The starting design is an 89-residue minibinder that rests its second helix and several strands against a mostly helical patch of its target, a HEAT repeat domain-containing protein from Gammaproteobacteria.

Target sequence: MSFYYQALDDLDEYNQEFLAQLNHADEKIRFVALMNIGDEENPDLLPWLHAALQHDSSALVREEAAKKLESWEDPTSLQVLAQALFDTDVNVRQDASQSLSEVKN

Starting binder: MTNLELVKKLAEAGGDESVLVASKLDPEMDSEAVLYRKGDEIKLKVTVTQKDGSGSIELIYIFKVDEKDLEGIKKLAKILKAVVNAIEQ

The two are predicted to dock like this:
Amino acid sequence: MSFYYQALDDLDEYNQEFLAQLNHADEKIRFVALMNIGDEENPDLLPWLHAALQHDSSALVREEAAKKLESWEDPTSLQVLAQALFDTDVNVRQDASQSLSEVKN
Amino acid sequence: MTNLELVKKLAEAGGDESVLVASKLDPEMDSEAVLYRKGDEIKLKVTVTQKDGSGSIELIYIFKVDEKDLEGIKKLAKILKAVVNAIEQ
């Protein structure tokens, strides 16, 4: 079963291209898309980070999602990060632990 | 006892102690979460032991004990709830 990133609402052209990168078959392209996430005001970014950590088949992508969630410090990430403590990849587990400690009240 | 009440109790304790707050035995992986006080710190430790005997220990949060620091206590309680849910799911 393939996982597929989805938008909450209609996207402008920039974010349509970004979503296409997130759905790319090559894990390195998906990883680079996540790595380039900055402080953009896009309400889909946090759900996309959650979806990446929960569902992406690539440990490379999941690790980047966990790292990005640290800087977001959003309390809605608590459960997603806690679940990532049981990821098969040691780096994902370590990044999830670090990001959990930084979540805001 | 709520997670918030448990964290408050440890913050008010007169010495070292620990509480097993969640555990799960799974054919592929055992996990447990222990909330413990050591000196002036409260730590949340998650231990994962895989079926081959290997494992990992993650220290998720270290709270420097200050029973008047309500925000720190609330944060630890929220993290504890999320970790317990993750183990018990």
């Amino acid at each position: 079963m393939s996982f597929y990133y989805q938008a909450l609402d209609d996207l402008d052209e920039y974010n349509q291209e970004f979503l296409a990168q997130l759905n790319h078959a090559d894990e390195k392209i998906r990883f680079v898309a996540l790595m380039n996430i900055g402080d953009e005001e896009n309400p889909d970014l946090l759900p996309w980070l959650h979806a990446a950590l929960q569902h992406d088949s690539s440990a490379l992508v999941r690790e980047e999602a966990a790292k990005k969630l640290e800087s977001w410090e959003d309390p809605t990430s608590l459960q997603v990060l806690a679940q990532a403590l049981f990821d098969t990849d040691v780096n994902v587990r370590q990044d999830a632990s670090q990001s959990l400690s930084e979540v805001k009240n | 006892m709520t997670n918030l009440e448990l964290v408050k109790k440890l913050a008010e304790a007169g010495g070292d102690e620990s509480v097993l707050v969640a555990s799960k035995l799974d054919p592929e992986m055992d996990s447990e979460a222990v909330l413990y006080r050591k000196g002036d710190e409260i730590k949340l430790k998650v231990t994962v032991t895989q079926k081959d005997g290997s494992g990992s220990i993650e220290l998720i949060y270290i709270f420097k004990v200050d029973e008047k620091d309500l925000e720190g206590i609330k944060k630890l309680a929220k993290i504890l709830k999320a970790v317990v849910n993750a183990i018990e799911q």

Every structure and every effect on binding described here is predicted by computation, not measured.

Binder residues S31, V46, V48, A86 and I87 gather around the target's F86, while the binder's fourth strand runs past target L85, S97, L100 and S101. Its second helix adds hydrogen bonds to target Q79, S101, V103 and N105. All mutations are in the binder, and each mutant is compared with the template, the best design so far.

## Position 60

On the fourth strand, I60 lies against target L85 and L100. What follows from I to T at position 60?

The mutation is predicted to weaken binding. T60 finds no lasting partner, and the backbone hydrogen bond from binder L59 to target S97 disappears, although binder I57 now meets target R93. Threonine is probably too short and polar to cover the leucines.

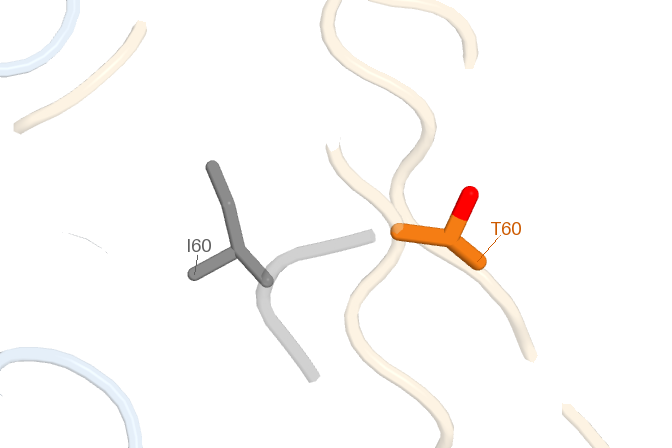
I to T at position 60, with the old binder laid onto the new pose, the old side chain gray and the new orange; target residues, otherwise blue, are too distant to appear. The close-ups each come from a single predicted structure, whose polar contacts are dashed; the discussion ignores those that don't recur across predictions.

## Position 86

A86, on the second helix, nestles against target A82, Q83 and F86. How does A to Y at position 86 fare?

It is expected to reduce affinity sharply, and the binder can no longer be placed reliably. A rigid aromatic ring likely needs more room than this site offers.

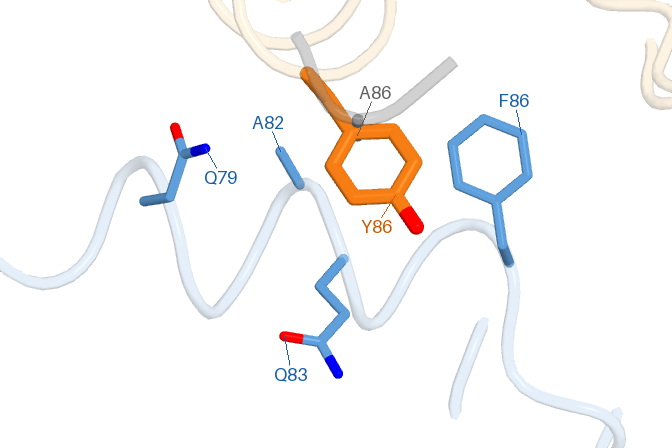
A to Y at position 86, with target Q79, A82, Q83 and F86.

## Position 79

In the same helix, I79 only grazes target L78 and L100. What would you expect of I to Y at position 79?

This mutation is predicted to diminish binding greatly. No trustworthy arrangement of the complex emerges, so we can only infer that tyrosine's bulk or hydroxyl disturbs the seating of the helix.

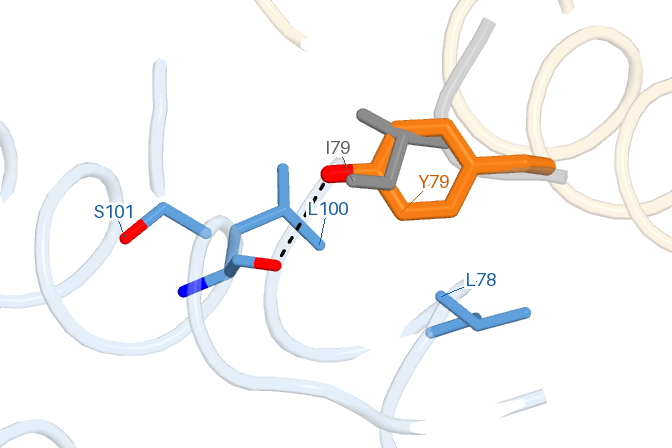
I to Y at position 79, beside target L78, L100 and S101.

## Positions 46 and 85

V46 on the third strand touches target F86, and N85 on the second helix hydrogen-bonds to target Q79. What if V to M at position 46 comes with N to A at position 85?

Together they are predicted to weaken binding severely, leaving the pose uncertain. Methionine may crowd the target's ring, and alanine cannot make a side-chain hydrogen bond, but their effects cannot be separated.

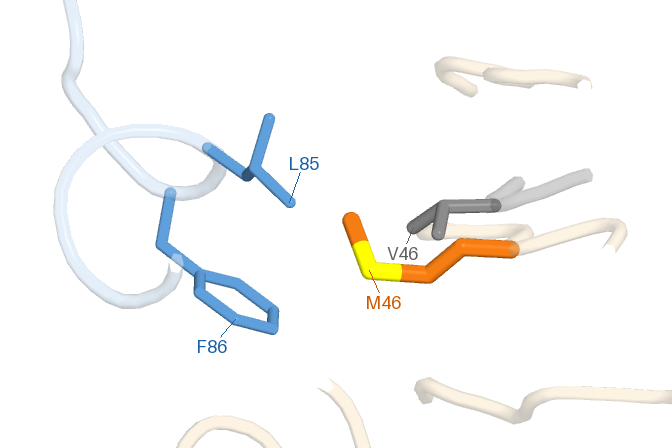
V to M at position 46, with target L85 and F86.

## Positions 59 and 86

The backbone of L59, on the fourth strand, hydrogen-bonds to target S97, while A86 meets target A82, Q83 and F86. What comes of L to I at position 59 plus A to R at position 86?

The pair is expected to reduce affinity steeply, and no dependable pose is found. A long, charged arginine may fit poorly in alanine's place, though isoleucine could contribute.

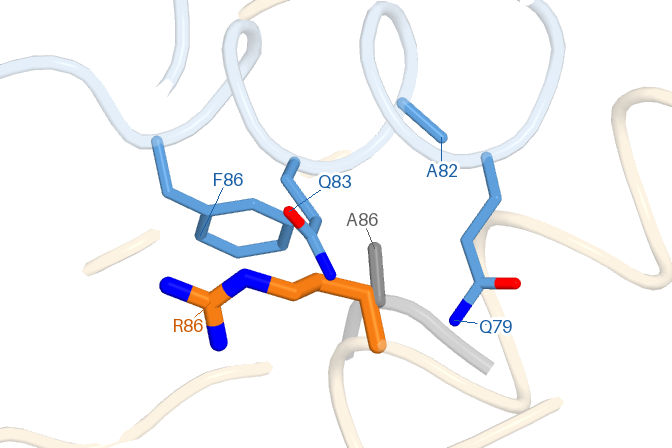
A to R at position 86, among target Q79, A82, Q83 and F86.

## Positions 26 and 31

D26 on the first strand has no stable target contact, and S31 on the second touches target F86. How much do D to E at position 26 and S to T at position 31 matter?

Although each adds just a carbon, together they are predicted to diminish binding drastically. The binder's placement becomes unclear, so contacts offer no explanation.

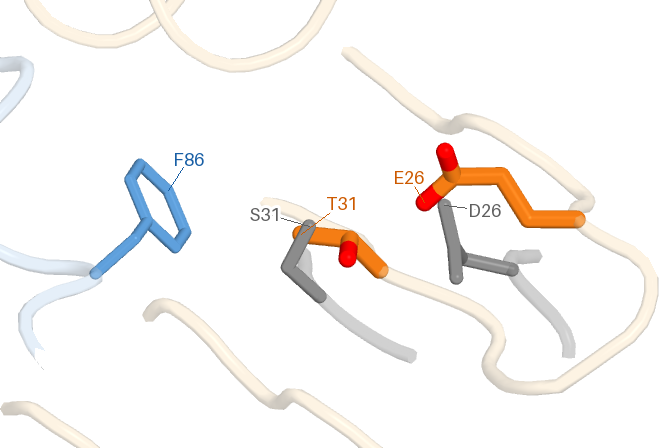
S to T at position 31 and D to E at position 26, with target F86.

## Positions 29 and 75

M29 on the second strand brushes target F86, and K75 on the second helix hydrogen-bonds to the backbone of target S101 and V103. Where do M to Q at position 29 and K to Y at position 75 lead?

They are predicted to weaken binding, with no reliable pose to inspect. Tyrosine may miss backbone carbonyls that a flexible lysine reaches, but the polar glutamine could also matter.

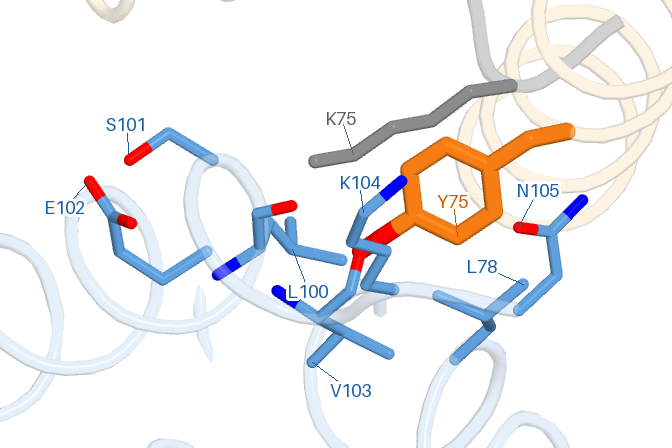
K to Y at position 75, with target L78 and L100 through N105.

## Position 86 again

Binder A86 still faces target A82, Q83 and F86. What about an aliphatic side chain, with A to L at position 86?

On this template, leucine is expected to reduce affinity greatly. The complex cannot be modelled with confidence; perhaps the starting design sits in a way that leaves little room for it.

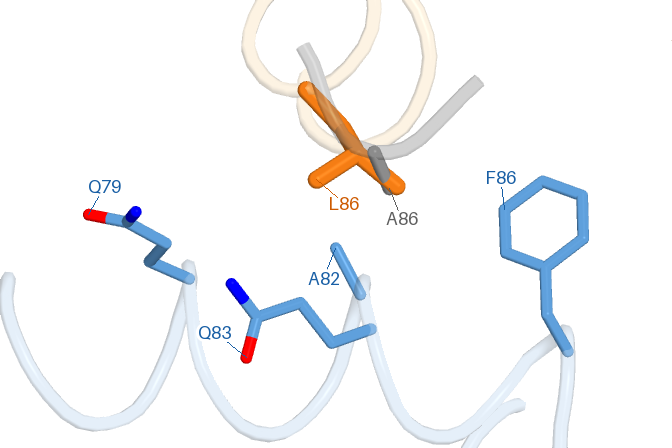
A to L at position 86, near target Q79, A82, Q83 and F86.

## Position 59

L59 meets target S97 through a backbone hydrogen bond. What does a charge do here, with L to E at position 59?

It is predicted to boost binding greatly, and this mutant becomes the template. E59 only skims target S97, while binder V48 gains contact with target R93. These contacts hardly explain so large an effect. Glutamate may suit an exposed position or attract that arginine from a distance, though no salt bridge is seen.

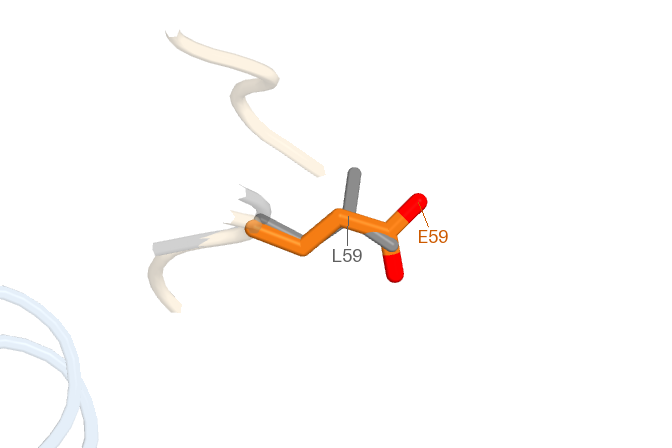
L to E at position 59, with no target residue near enough to draw.

## Positions 75 and 86

In the new template, K75 hydrogen-bonds to the backbone of target V103 and touches target N105; A86 meets target A82, Q83 and F86. How do K to R at position 75 and A to Y at position 86 play out?

The combination is predicted to weaken binding sharply. R75 keeps lysine's contacts and adds target K104, but Y86 loses target A82. The binder's own A82 lets go of target L78 and Q79, while its I79 settles against target L78. Tyrosine plausibly displaces the helix, in keeping with its earlier result, though arginine is untested alone.

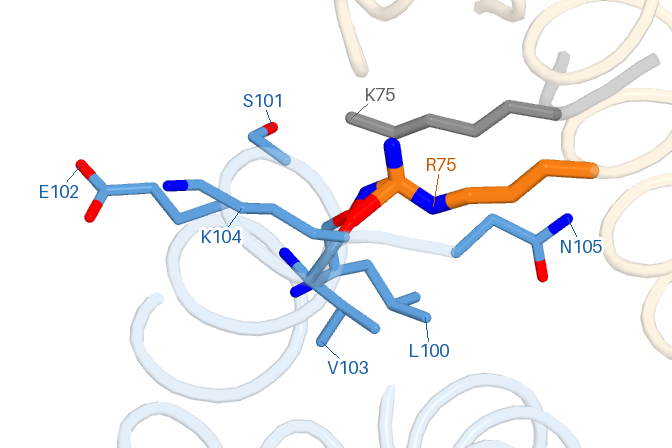
K to R at position 75, alongside target L100 through N105.

## Position 61

On the fourth strand, Y61 now makes a backbone hydrogen bond to target S101. What happens with Y to F at position 61?

Predicted binding stays about the same, so the template keeps tyrosine. F61 lies against target L85, S97 and L100, and this packing may offset the lost bond.

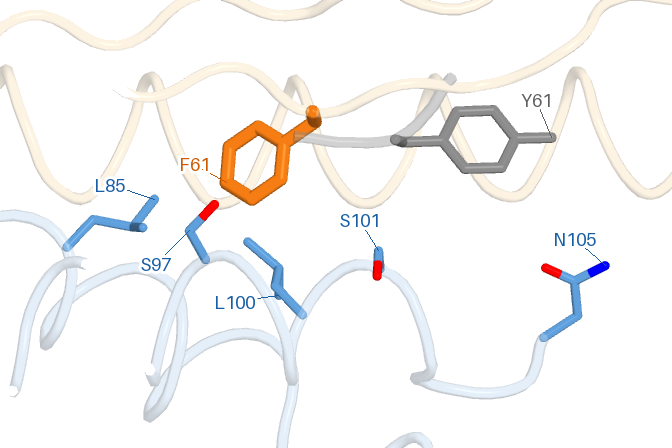
Y to F at position 61, with target L85, S97, L100 and S101.

## Positions 55 and 85

Loop residue G55 lightly touches target R93, and N85 now just reaches target Q79. What is the effect of G to N at position 55 with N to H at position 85?

These mutations are expected to reduce affinity. H85 rests against target Q79, while N55 holds no steady contact. The loop may need glycine's flexibility, but neither mutation is isolated.

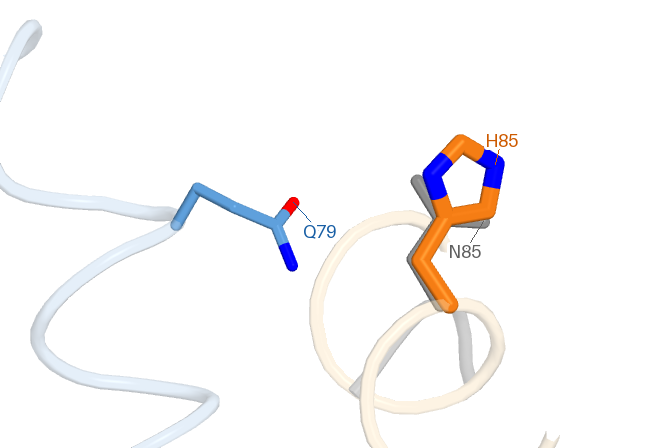
N to H at position 85, next to target Q79.

## Positions 31 and 60

S31 touches target F86, and I60 covers target L85, S97 and L100. What do you make of S to V at position 31 with I to Y at position 60?

The pair is predicted to diminish binding. V31 stays on target F86, but Y60 moves to target R93, Q94 and S97, hydrogen-bonding to the arginine. Binder I62 and Q89 pick up target S97 and Q83 respectively, yet binder V46 and V48 leave target F86, and V48 also loses target R93. The new polar contacts probably cannot repay the lost hydrophobic packing.

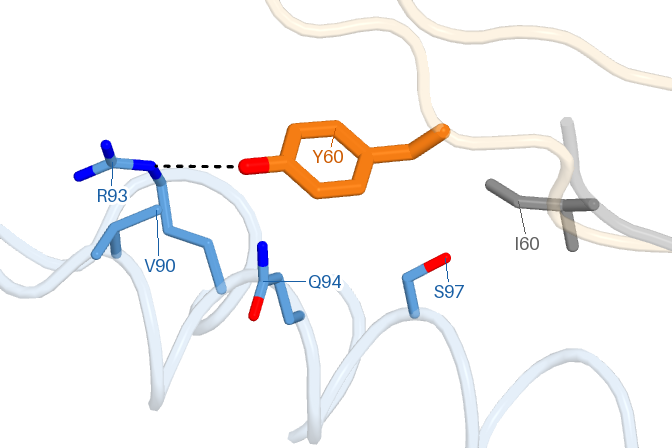
I to Y at position 60, the old binder laid onto the new pose, with target V90, R93, Q94 and S97.

## Positions 31 and 85

S31 sits against target F86, and N85 grazes target Q79. What results from S to K at position 31 and N to E at position 85?

They are expected to enhance affinity, and both pass into the template. K31 and E85 keep the same partners, while binder A82 loses its backbone hydrogen bond to target Q79, so the contacts do not explain the gain. Lysine's long aliphatic stem may cover the ring better, but neither mutation can claim the credit alone.

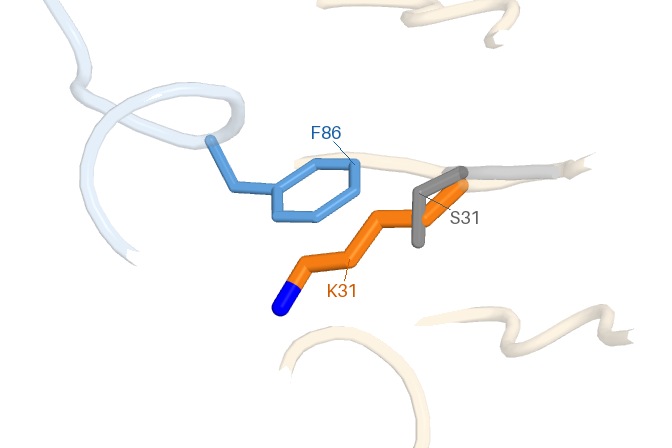
S to K at position 31, beside target F86.

## Positions 29 and 83

M29 now leans on target F86, and V83 on the second helix brushes target A82, L85 and F86. How does the template take M to E at position 29 with V to Y at position 83?

The mutations are predicted to weaken binding severely, and no convincing pose remains. A charge beside the target's ring, a bulky tyrosine in a tight space, or both could be responsible.

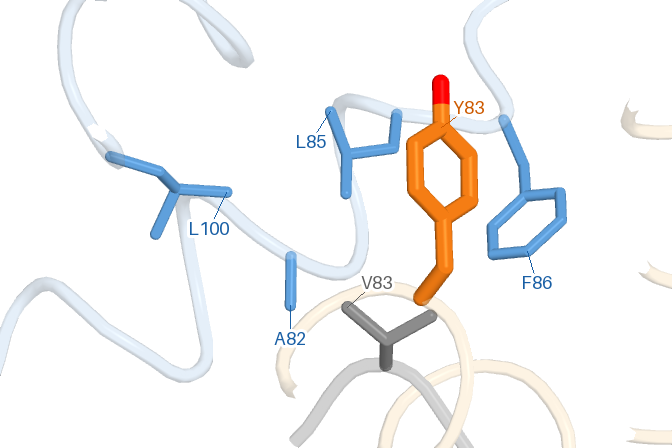
V to Y at position 83, with target A82, L85, F86 and L100.

## Position 61 again

In this template, Y61 makes only glancing contact with target S97. What does Y to F at position 61 do now?

Expected affinity is essentially unchanged, and the mutation is not kept. F61 just brushes target S101. The hydroxyl seems dispensable in both settings.

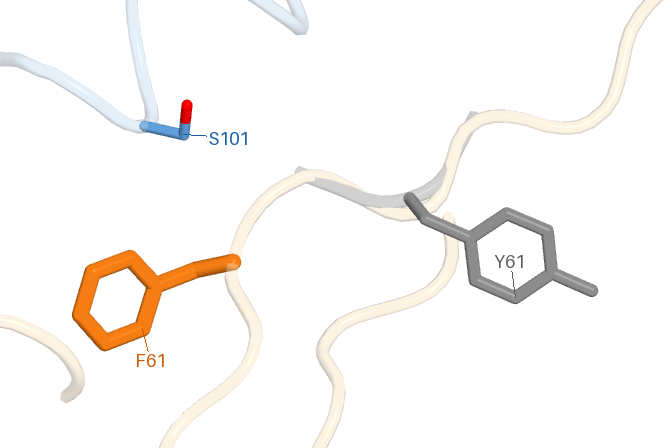
Y to F at position 61, the old binder laid onto the new pose, with target S101.

## Position 51

K51 sits in a loop without a steady target partner. What comes of K to F at position 51?

It is predicted to leave binding much as it was, and the template stands. F51 also fails to engage the target, probably because nothing lies within its reach.

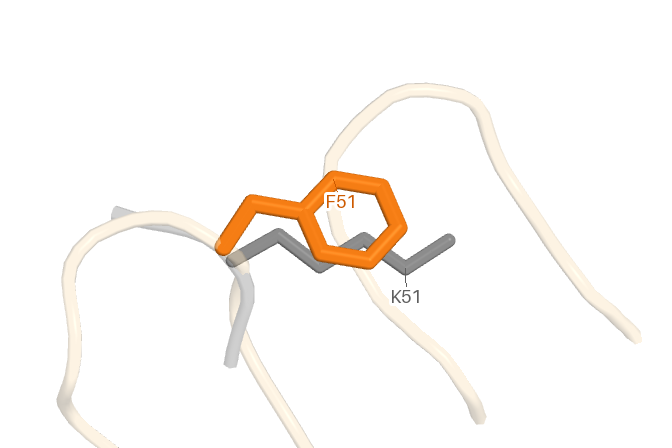
K to F at position 51, with no target residue close enough to show.

## Position 86 on the current template

A86 continues to touch target A82, Q83 and F86. With K31, E59 and E85 in the binder, how does A to L at position 86 fare?

Predicted binding hardly moves, so alanine stays. L86 keeps the same partners, though binder A82 loses target L78. Since this mutation is predicted to weaken binding greatly in the starting design, tolerance here apparently depends on the rest of the binder.

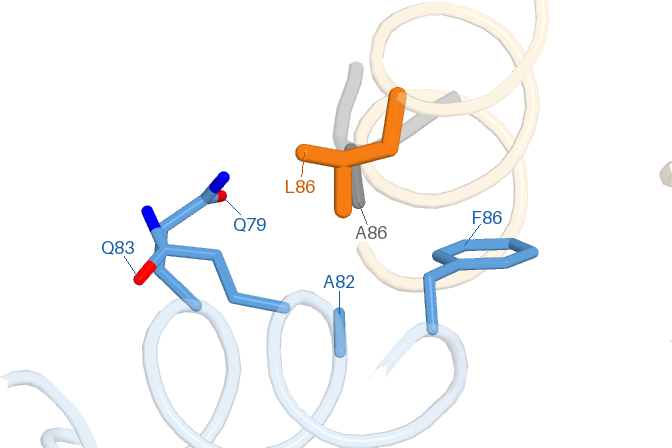
A to L at position 86, with target Q79, A82, Q83 and F86.

## What the target wants

The best design combines L to E at position 59, S to K at position 31 and N to E at position 85. Together these are predicted to strengthen binding greatly over the start, with a confidently modelled interface.

Final binder: MTNLELVKKLAEAGGDESVLVASKLDPEMDKEAVLYRKGDEIKLKVTVTQKDGSGSIEEIYIFKVDEKDLEGIKKLAKILKAVVEAIEQ

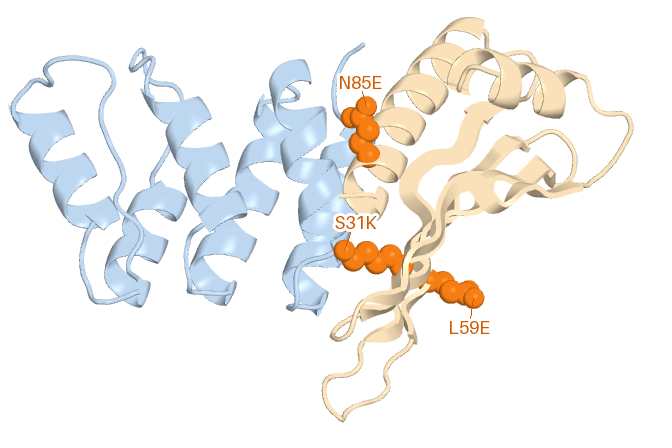
The whole final complex, target pale blue and binder pale orange, with side chains that differ from the start as orange spheres.

The predictions favor a close, largely nonpolar collar around target F86, formed by binder M29, V46, V48, A86, I87 and presumably the stem of K31. Along the helix, binder K78 and A82 cover target L78, and binder I79 meets target L100. Hydrogen bonds flank this core, from binder Q50 to target R93 and the backbone of target T88, and from binder K75 to the backbone of target S101 and V103.

Within the binder, glutamate at 59 is the clearest preference, and lysine at 31 with glutamate at 85 is favored as a pair. Isoleucine is preferred at 60, and alanine is safest at 86, where leucine is tolerated only in the improved setting. Position 61 accepts tyrosine or phenylalanine, and a ring at 51 adds nothing evident. The predictions argue against tyrosine at 79 or 86 and, less firmly because the evidence comes from paired mutations, against bulk at 46 or 83, charge at 29 or 86, and tyrosine at 60 or 75.